The target is a bacterial acyl carrier protein, a small protein that holds acyl chains as they are assembled.

Target sequence: MNRDAIFDVLVGHTREILPELGDRQIRSEDRLADLGANSVDRAEIVMLTLESLSLRLPLVETSGPNNLGELADLLHARLQHA

The site spans helices and loops, mixing acidic side chains with nonpolar ones. The binder is an antibody Fv, numbered sequentially along each chain.

Starting design: VH: QVQLQESGPGLVKPSETLSLTCTVSGFSINLPLIHWVRQAPGKGLEWLGVIAVFGKTKYNTPFTSRLTISVDTSKNQFSLKLSSVTAADTAVYYCARRSHNAFFHWGQGTLVTVSS VL: EIVLTQSPDFQSVTPKEKVTITCRASQSVDLRLHWYQQKPDQSPKLLIKHISTLLSGIPSRFSGSGSGTDFTLTINSLEAEDAATYYCQQLYNGVATFGQGTKLEIK

Folding the sequences together gives this model.
């Protein structure tokens, strides 16, 4: 699964958890906090994404990225070594 | 798939500490997001609090001085402690999994009676 | 703190009637308003999430609507099995609140 496909999965879960986003365009530079996610929302978005990717990664190891694009890059790199 | 089971004593004396556990199974590597809710006999549902995956807690305002929610990842257990209990704390206590932004899965609940 | 106020507290209803339960929030909860059904001696069951999204396996006679601070659960043709207590619930900013509940009984 390439990085762009991972980004699309991540965006899909982001819209599911933050229904207030509606049809708003979501870009790689967007931060979950700026889209309205609190820490619990972020945890759920990431956990759902890990599940969709079948990626066995402790959630604490996903806390480094600052935006959705960086998060997709991290997940892509970890999926390559899983 | 995810299953939740509350356990603890059925009877607690006034002024003592009520202590409950929620045992979680059926998950992969990350523990689910678990909230605590209670219901006094004949009354409505009352949210108590949550512990986030990074250990931060949020408590319902009336309980902030008496409530402690914690997690033991080695046992896949969440714990609730409520200090200085009175008869008003008699209730069925539930743990509930947050999934898709709602409380999708609930334990069966455990009744705790506060009585001399 | 967000307060959810349901109306009515109690209603005795006849099978096949349309039933409407309202939930009013003290401030906007955006789209994070959910409805639960609870039968005696059972855990609550999620019926509707995000105002109007019906969960898989829930009969289509249930529907939800509303926006901002005013929300409605509708049962279009009540069946005897729908006798239960219904709760609205918000999950805004990581904090949850329940309405006081609406009990439906069959006449």
């Amino acid at each position: 699964m390439n990085r762009d496909a991972i980004f699309d999965v991540l965006v899909g879960h982001t819209r599911e958890i933050l229904p207030e986003l509606g049809d708003r365009q979501i870009r790689s530079e967007d931060r979950l906090a700026d889209l309205g996610a609190n820490s619990v929302d972020r945890a759920e978005i990431v956990m759902l994404t890990l599940e969709s990717l079948s990626l066995r990664l402790p959630l604490v190891e996903t806390s480094g990225p600052n935006n959705l694009g960086e998060l997709a890059d991290l997940l892509h790199a970890r999926l390559q070594h899983a | 798939q995810v299953q939740l089971q509350e356990s603890g004593p059925g009877l607690v004396k006034p002024s003592e500490t009520l202590s409950l556990t929620c045992t979680v199974s059926g998950f992969s590597i990350n523990l689910p997001l678990i909230h605590w809710v209670r219901q006094a006999p004949g009354k409505g549902l009352e949210w108590l609090g949550v512990i986030a995956v990074f250990g931060k807690t949020k408590y319902n305002t009336p309980f902030t001085s008496r409530l402690t929610i914690s997690v033991d990842t080695s046992k896949n257990q969440f714990s609730l402690k409520l200090s200085s209990v009175t008869a008003a704390d008699t209730a069925v206590y539930y743990c509930a999994r947050r999934s898709h932004n709602a409380f999708f899965h609930w334990g069966q609940g455990t009744l705790v009676t506060v009585s001399s | 703190e967000i307060v959810l106020t349901q109306s009515p507290d109690f209603q005795s209803v006849t099978p096949k009637e349309k039933v409407t339960i309202t939930c009013r929030a003290s401030q906007s909860v955006d789209l994070r308003l959910h409805w639960y059904q609870q039968k005696p001696d059972q855990s609550p069951k999620l019926l509707i999430k995000h105002i109007s999204t019906l969960l898989s396996g829930i009969p289509s006679r249930f529907s939800g609507s509303g926006s901002g601070t005013d929300f409605t659960l509708t049962i279009n043709s009540l069946e005897a099995e729908d006798a239960a207590t219904y709760y609205c619930q918000q999950l805004y900013n990581g904090v949850a609140t329940f309405g006081q509940g609406t009990k439906l009984e069959i006449k």

Every structure and every effect on binding described here is inferred by computation, not observed. Each variant is made from the working design, the best so far, and compared with it.

## Variant 1

What does heavy L33->W do in CDR-H1?

Prediction: It is expected to reduce affinity sharply. The leucine rests against target E44 and M47, whereas the tryptophan variant cannot be placed reliably. The double ring is probably too bulky to lie against this helix.

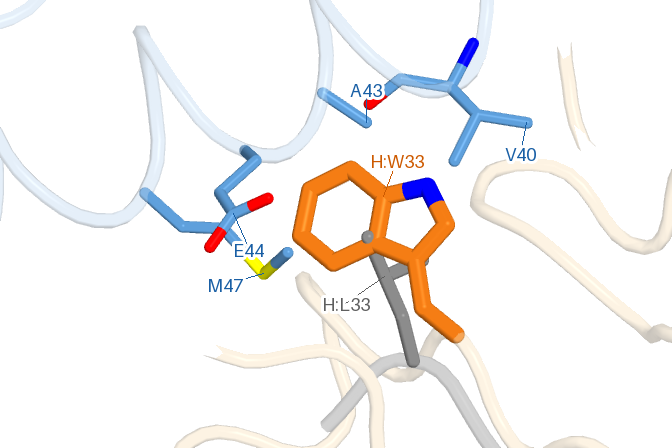
Heavy L33->W is overlaid on the earlier pose, with the old side chain gray, the new one orange, and target V40, A43, E44 and M47 blue. Throughout, dashed lines are the polar contacts of just the one model drawn; the text counts only contacts that most of the models share.

## Variant 2

How does heavy F54->D fare in CDR-H2?

Prediction: The score is essentially unchanged, so phenylalanine stays. Its ring lies against target V60, while aspartate only grazes target S39. That nonpolar contact appears to contribute little.

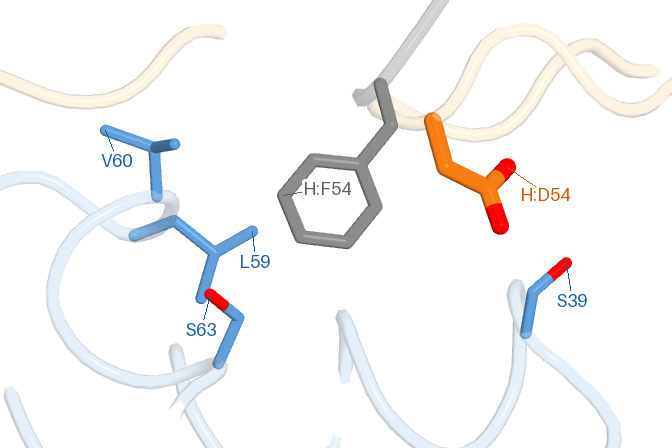
Heavy F54->D appears with target S39, L59, V60 and S63.

## Variant 3

What follows from combining heavy I29->H, light R32->K and light G94->Q?

Prediction: This variant is inferior by the score, and its position on the target is uncertain. Previously, heavy I29 meets target R56 and P58, light G94 skims target N38, and light R32 forms salt bridges with target E20 and D41. Lysine may span two acids less well than arginine, but no edit is isolated.

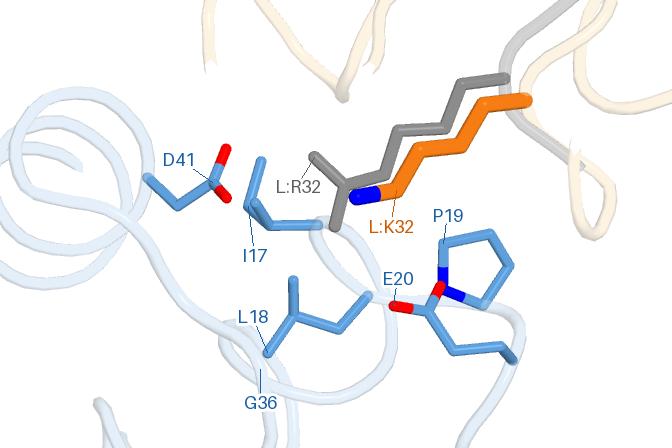
Light R32->K is shown near target P19, E20, G36 and D41.

## Variant 4

What happens with light L91->N in CDR-L3?

Prediction: The edit is expected to enhance affinity and enters the working design. Leucine has no lasting target contact, while the polar asparagine brushes target N38.

Elsewhere, heavy I29 gains contact with target S54 and L55 and a backbone hydrogen bond to target R56. Heavy I29 and N30 leave target P58, and heavy N30 loses its bond to the backbone of target L59. The benefit may come from this reseating.

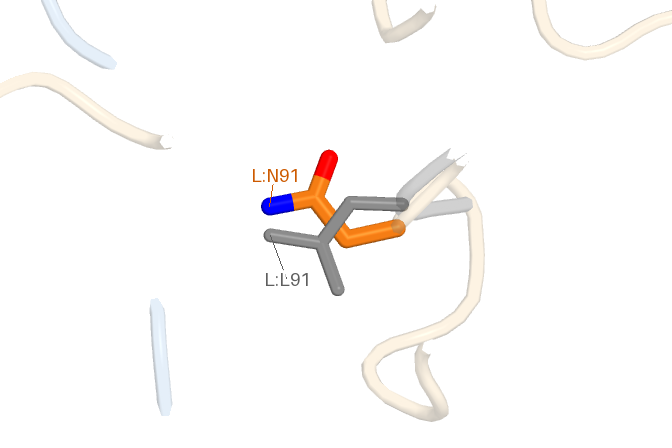
Light L91->N is shown with no target residue near enough to draw.

## Variant 5

How do heavy L31->G, heavy N101->T and light L31->F fare together?

Prediction: They are far inferior by the score, and no dependable complex emerges. In the working design, heavy L31 grazes target M47, heavy N101 hydrogen-bonds with target I17 and E44, and light L31 covers target P19 and E20. Any of these changes in size or shape could be responsible.

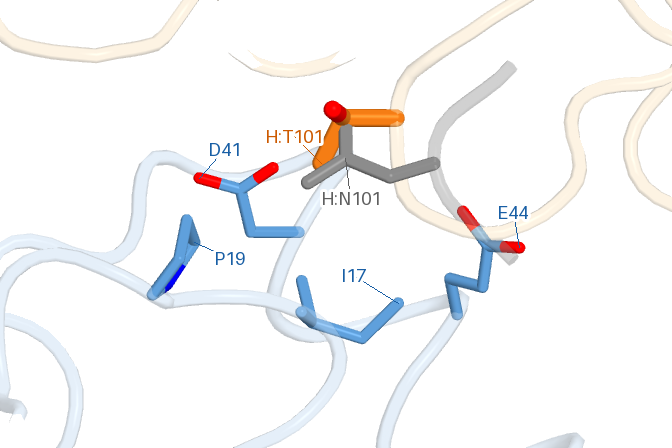
Heavy N101->T appears among target I17, P19, D41 and E44.

## Variant 6

Does heavy A102->G in CDR-H3 matter?

Prediction: Expected affinity stays about level, and alanine is retained. Neither residue holds a target contact, so the methyl group seems dispensable. Heavy R98 adds packing against target E44 without evident benefit.

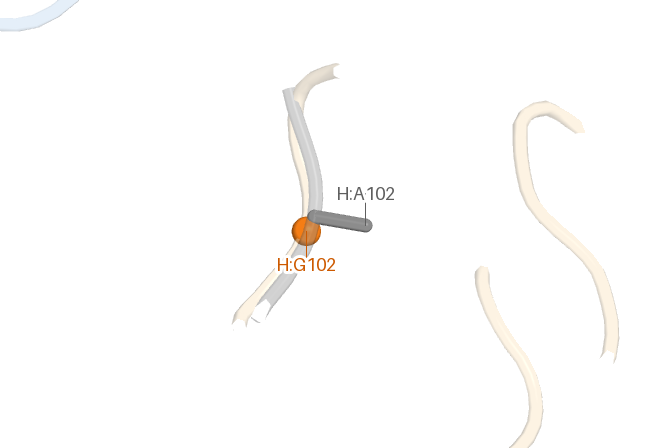
Heavy A102->G is drawn with no target residue nearby.

## Variant 7

What does heavy I29->F do in CDR-H1?

Prediction: The two designs are comparable by the score, so isoleucine remains. Both residues lie against target S54 and L55 and bond to target R56 through their own backbone. Packing against target R56 is lost, as is heavy F54's against target L59. The larger ring offers no apparent advantage.

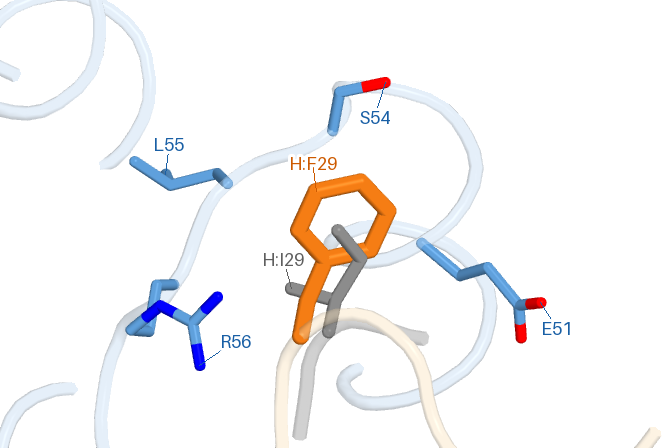
Heavy I29->F is shown beside target E51, S54, L55 and R56.

## Variant 8

What comes of heavy N30->S with heavy V53->G?

Prediction: The pair is expected to reduce affinity. Heavy N30 hydrogen-bonds to the backbone of target L55 and L57, whereas serine merely brushes target M47, L50 and L57. Heavy position 53 makes only faint contact either way.

New contacts, including a salt bridge from heavy R97 to target E51, do not compensate. Serine is plausibly too short to replace the amide, though the glycine may also contribute.

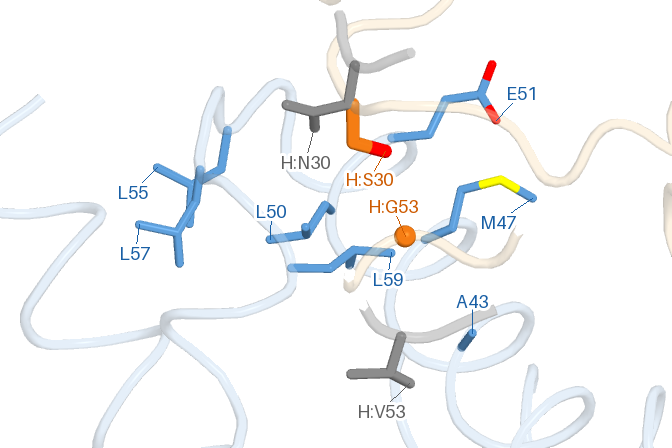
Heavy N30->S and V53->G appear with target A43, M47, L50, L55, L57 and L59.

## Variant 9

What is the effect of heavy R98->K, heavy S99->T and light R32->Y?

Prediction: Affinity is expected to fall steeply, and the modelled binding position is unreliable. Heavy S99 only skims target E44, but heavy R98 pairs with target D41 and E44, and light R32 with target E20 and D41. Replacing both arginines over this acidic patch is the likeliest cause, since tyrosine lacks their charge and lysine their forked hydrogen-bonding tip.

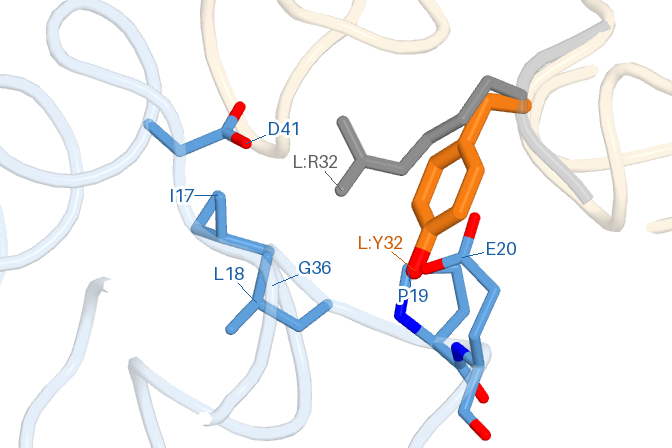
Light R32->Y is overlaid on the earlier pose near target P19, E20, G36 and D41.

## Variant 10

How does light D30->G in CDR-L1 fare with the framework edit light K49->Q?

Prediction: The variant is superior by the score, and both edits are carried forward. Glycine removes a negative charge beside target E20, while glutamine gives up a salt bridge to target E16. Heavy N101 now presses against target I17, and light Y92 takes over packing against target E20 from light R32. Relief of repulsion is a reasonable explanation, though neither edit is tested alone.

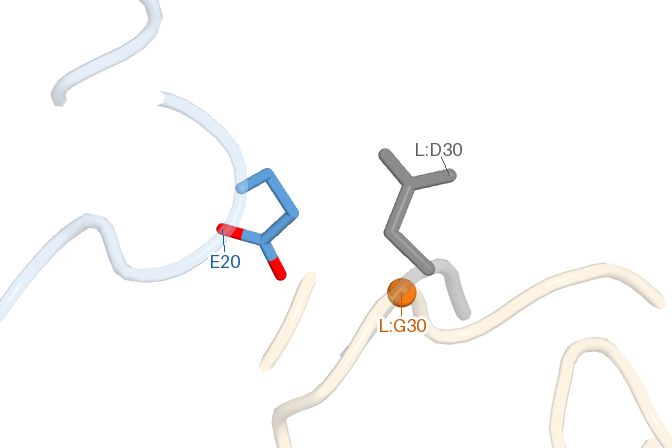
Light D30->G is shown beside target E20.

## Variant 11

What do heavy I29->R, heavy N101->D and light Y92->R do together?

Prediction: They are expected to reduce affinity greatly. Heavy R29 keeps only the contact with target S54, and light R92 exchanges packing against target E20 for a backbone bond to target N38. Heavy D101 loses the bonds to target I17 and E44 and brings a negative charge near target D41.

Salt bridges from heavy R98 to target E44 and light R32 to target E20 also disappear. Repulsion may unsettle this network, although the edits cannot be separated.

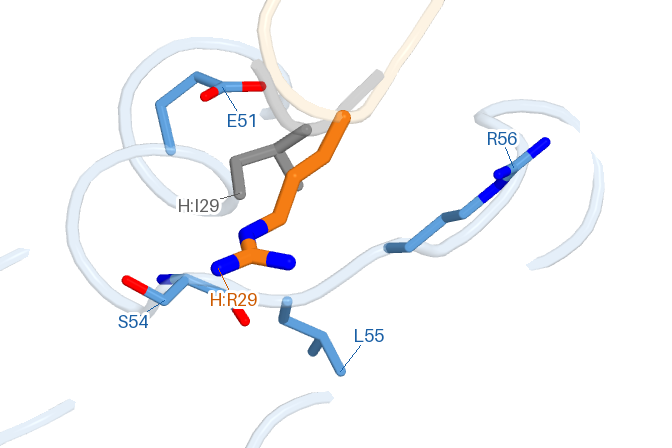
Heavy I29->R appears with target E51, S54, L55 and R56.

## Variant 12

What happens when CDR-H3 takes heavy N101->G and heavy F103->L?

Prediction: By the score, the result is far inferior. Glycine only grazes target I17 and E44, where asparagine forms hydrogen bonds. Heavy position 103 has no stable target contact either way. Despite some new packing elsewhere, heavy H100 loses packing against target E16 and L48, and light Y92 against target E20. The contacts do not reveal which edit is responsible.

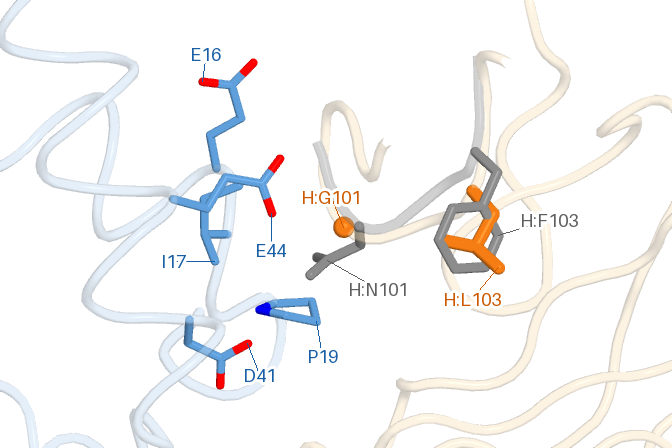
Heavy N101->G and F103->L are shown with target E16, I17, P19, D41 and E44.

## Variant 13

What happens with heavy F54->G, heavy N101->G and light G94->A?

Prediction: This combination is expected to enhance affinity and becomes the working design. Heavy G54 gives up packing against target V60 and S63, and heavy G101 again forfeits the hydrogen bonds. However, the added methyl of light A94 settles against target N38. Light R32 gains packing against target E20 and a bond to the backbone of target G36, while heavy R98 leans on target E44.

The glycines may let the arginines seat more closely, but no single edit earns the credit. Since heavy G101 is tolerated here, variant 12 may reflect heavy F103->L or that particular pairing.

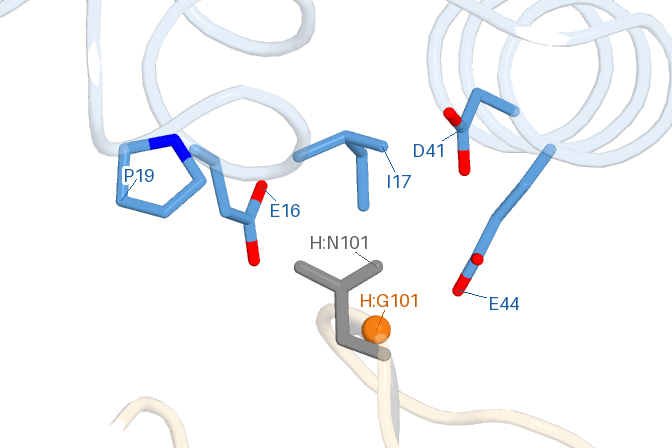
Heavy N101->G appears among target E16, I17, P19, D41 and E44.

## Variant 14

Does heavy L31->Y in CDR-H1 matter?

Prediction: Tyrosine is inferior by the score. Both residues just brush target M47, and light R32 gains contact with target P19, so the contacts leave this loss unexplained.

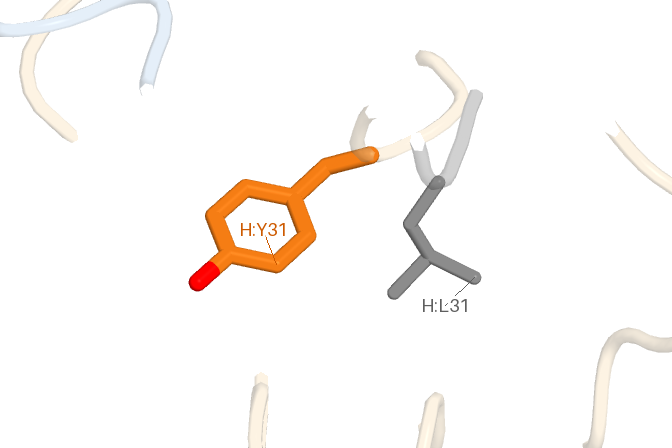
Heavy L31->Y is shown with no target residue close enough to include.

## Variant 15

How does light A94->K fare in CDR-L3?

Prediction: It is expected to reduce affinity. Lysine still lies against target N38, but hydrogen bonds from light R32 to target G36 and light Y92 to target N38 are lost. The long side chain may nudge the light chain away from this target loop.

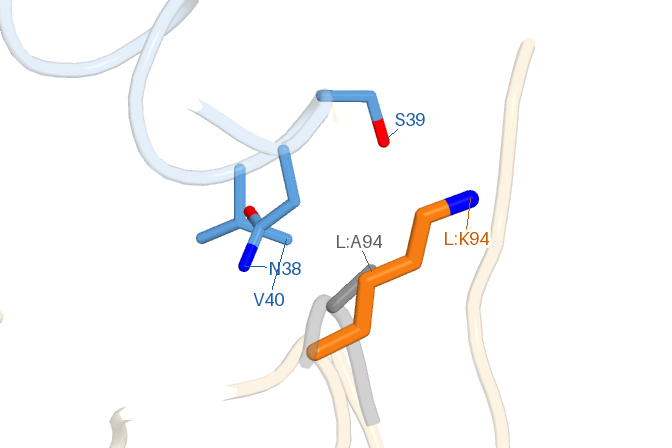
Light A94->K appears beside target N38, S39 and V40.

## Variant 16

What follows from heavy I29->L, heavy G101->S and light N91->L?

Prediction: The variant is markedly inferior by the score. Heavy position 29 slides from target S54, L55 and R56 to R56, L57 and P58, and heavy N30 switches a hydrogen bond from target L55 to L59. Heavy S101 only skims target E44, light L91 loses the asparagine's faint contacts, and light R32 releases target G36.

This roughly reverses the shift in variant 4, suggesting that light N91 helps set the binder's position, although the other edits may share the blame.

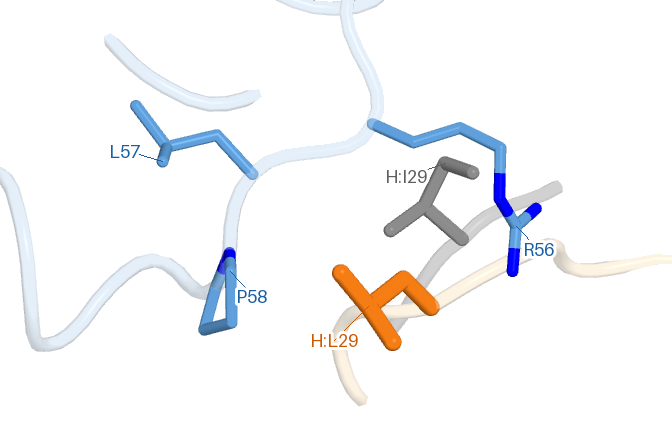
Heavy I29->L is shown near target R56, L57 and P58, with the old binder overlaid on the new pose.

## Variant 17

What comes of heavy P32->A with light N93->T?

Prediction: Little change in affinity is expected, and neither edit is kept. Heavy position 32 still grazes target M47. Light T93 preserves the bond to target N38, presumably because it uses the binder's backbone. Heavy L31 and L33 gain contacts while heavy I29 and N30 lose some, apparently an even trade.

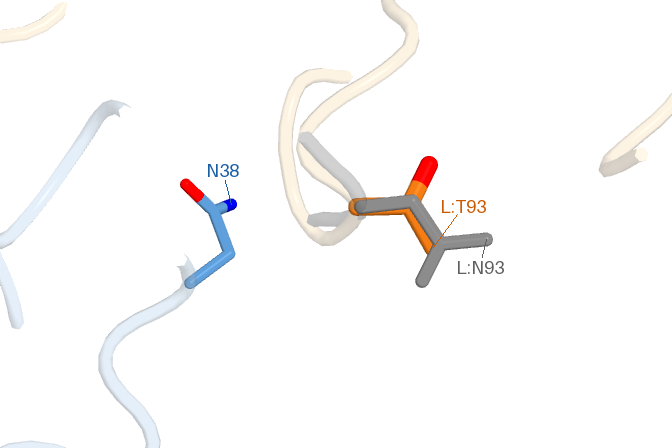
Light N93->T appears beside target N38.

## The resulting design

Variant 13 is the best overall, far superior to the start by the score, with a confidently modelled interface. It carries heavy F54->G and N101->G, and light D30->G, K49->Q, L91->N and G94->A.

Final sequence: VH: QVQLQESGPGLVKPSETLSLTCTVSGFSINLPLIHWVRQAPGKGLEWLGVIAVGGKTKYNTPFTSRLTISVDTSKNQFSLKLSSVTAADTAVYYCARRSHGAFFHWGQGTLVTVSS VL: EIVLTQSPDFQSVTPKEKVTITCRASQSVGLRLHWYQQKPDQSPKLLIQHISTLLSGIPSRFSGSGSGTDFTLTINSLEAEDAATYYCQQNYNAVATFGQGTKLEIK

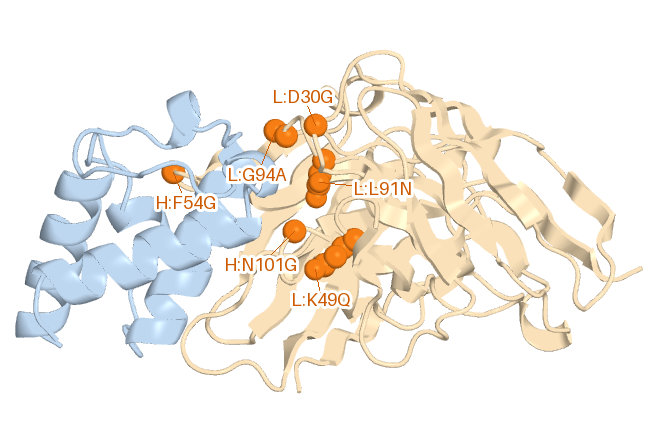
The final complex shows the target in pale blue and the binder in pale orange, with side chains that differ from the start as orange spheres.

The predictions favor arginines at heavy 98 and light 32 to engage target E20, D41 and E44. Around them, heavy L33 covers target A43 and M47, light L31 and H50 meet target P19, and heavy H100 bonds to target E16. Along the target loop from S54 to L57, they favor isoleucine or phenylalanine at heavy 29 and a backbone-binding asparagine at heavy 30.

Near target N38, they favor asparagine at light 91, a small residue at light 94, and backbone bonds from light 92 and 93. They argue against bulk at heavy 33 or light 94, replacing the central arginines, and acids at light 30 or heavy 101, though the last two lessons rest on combined edits.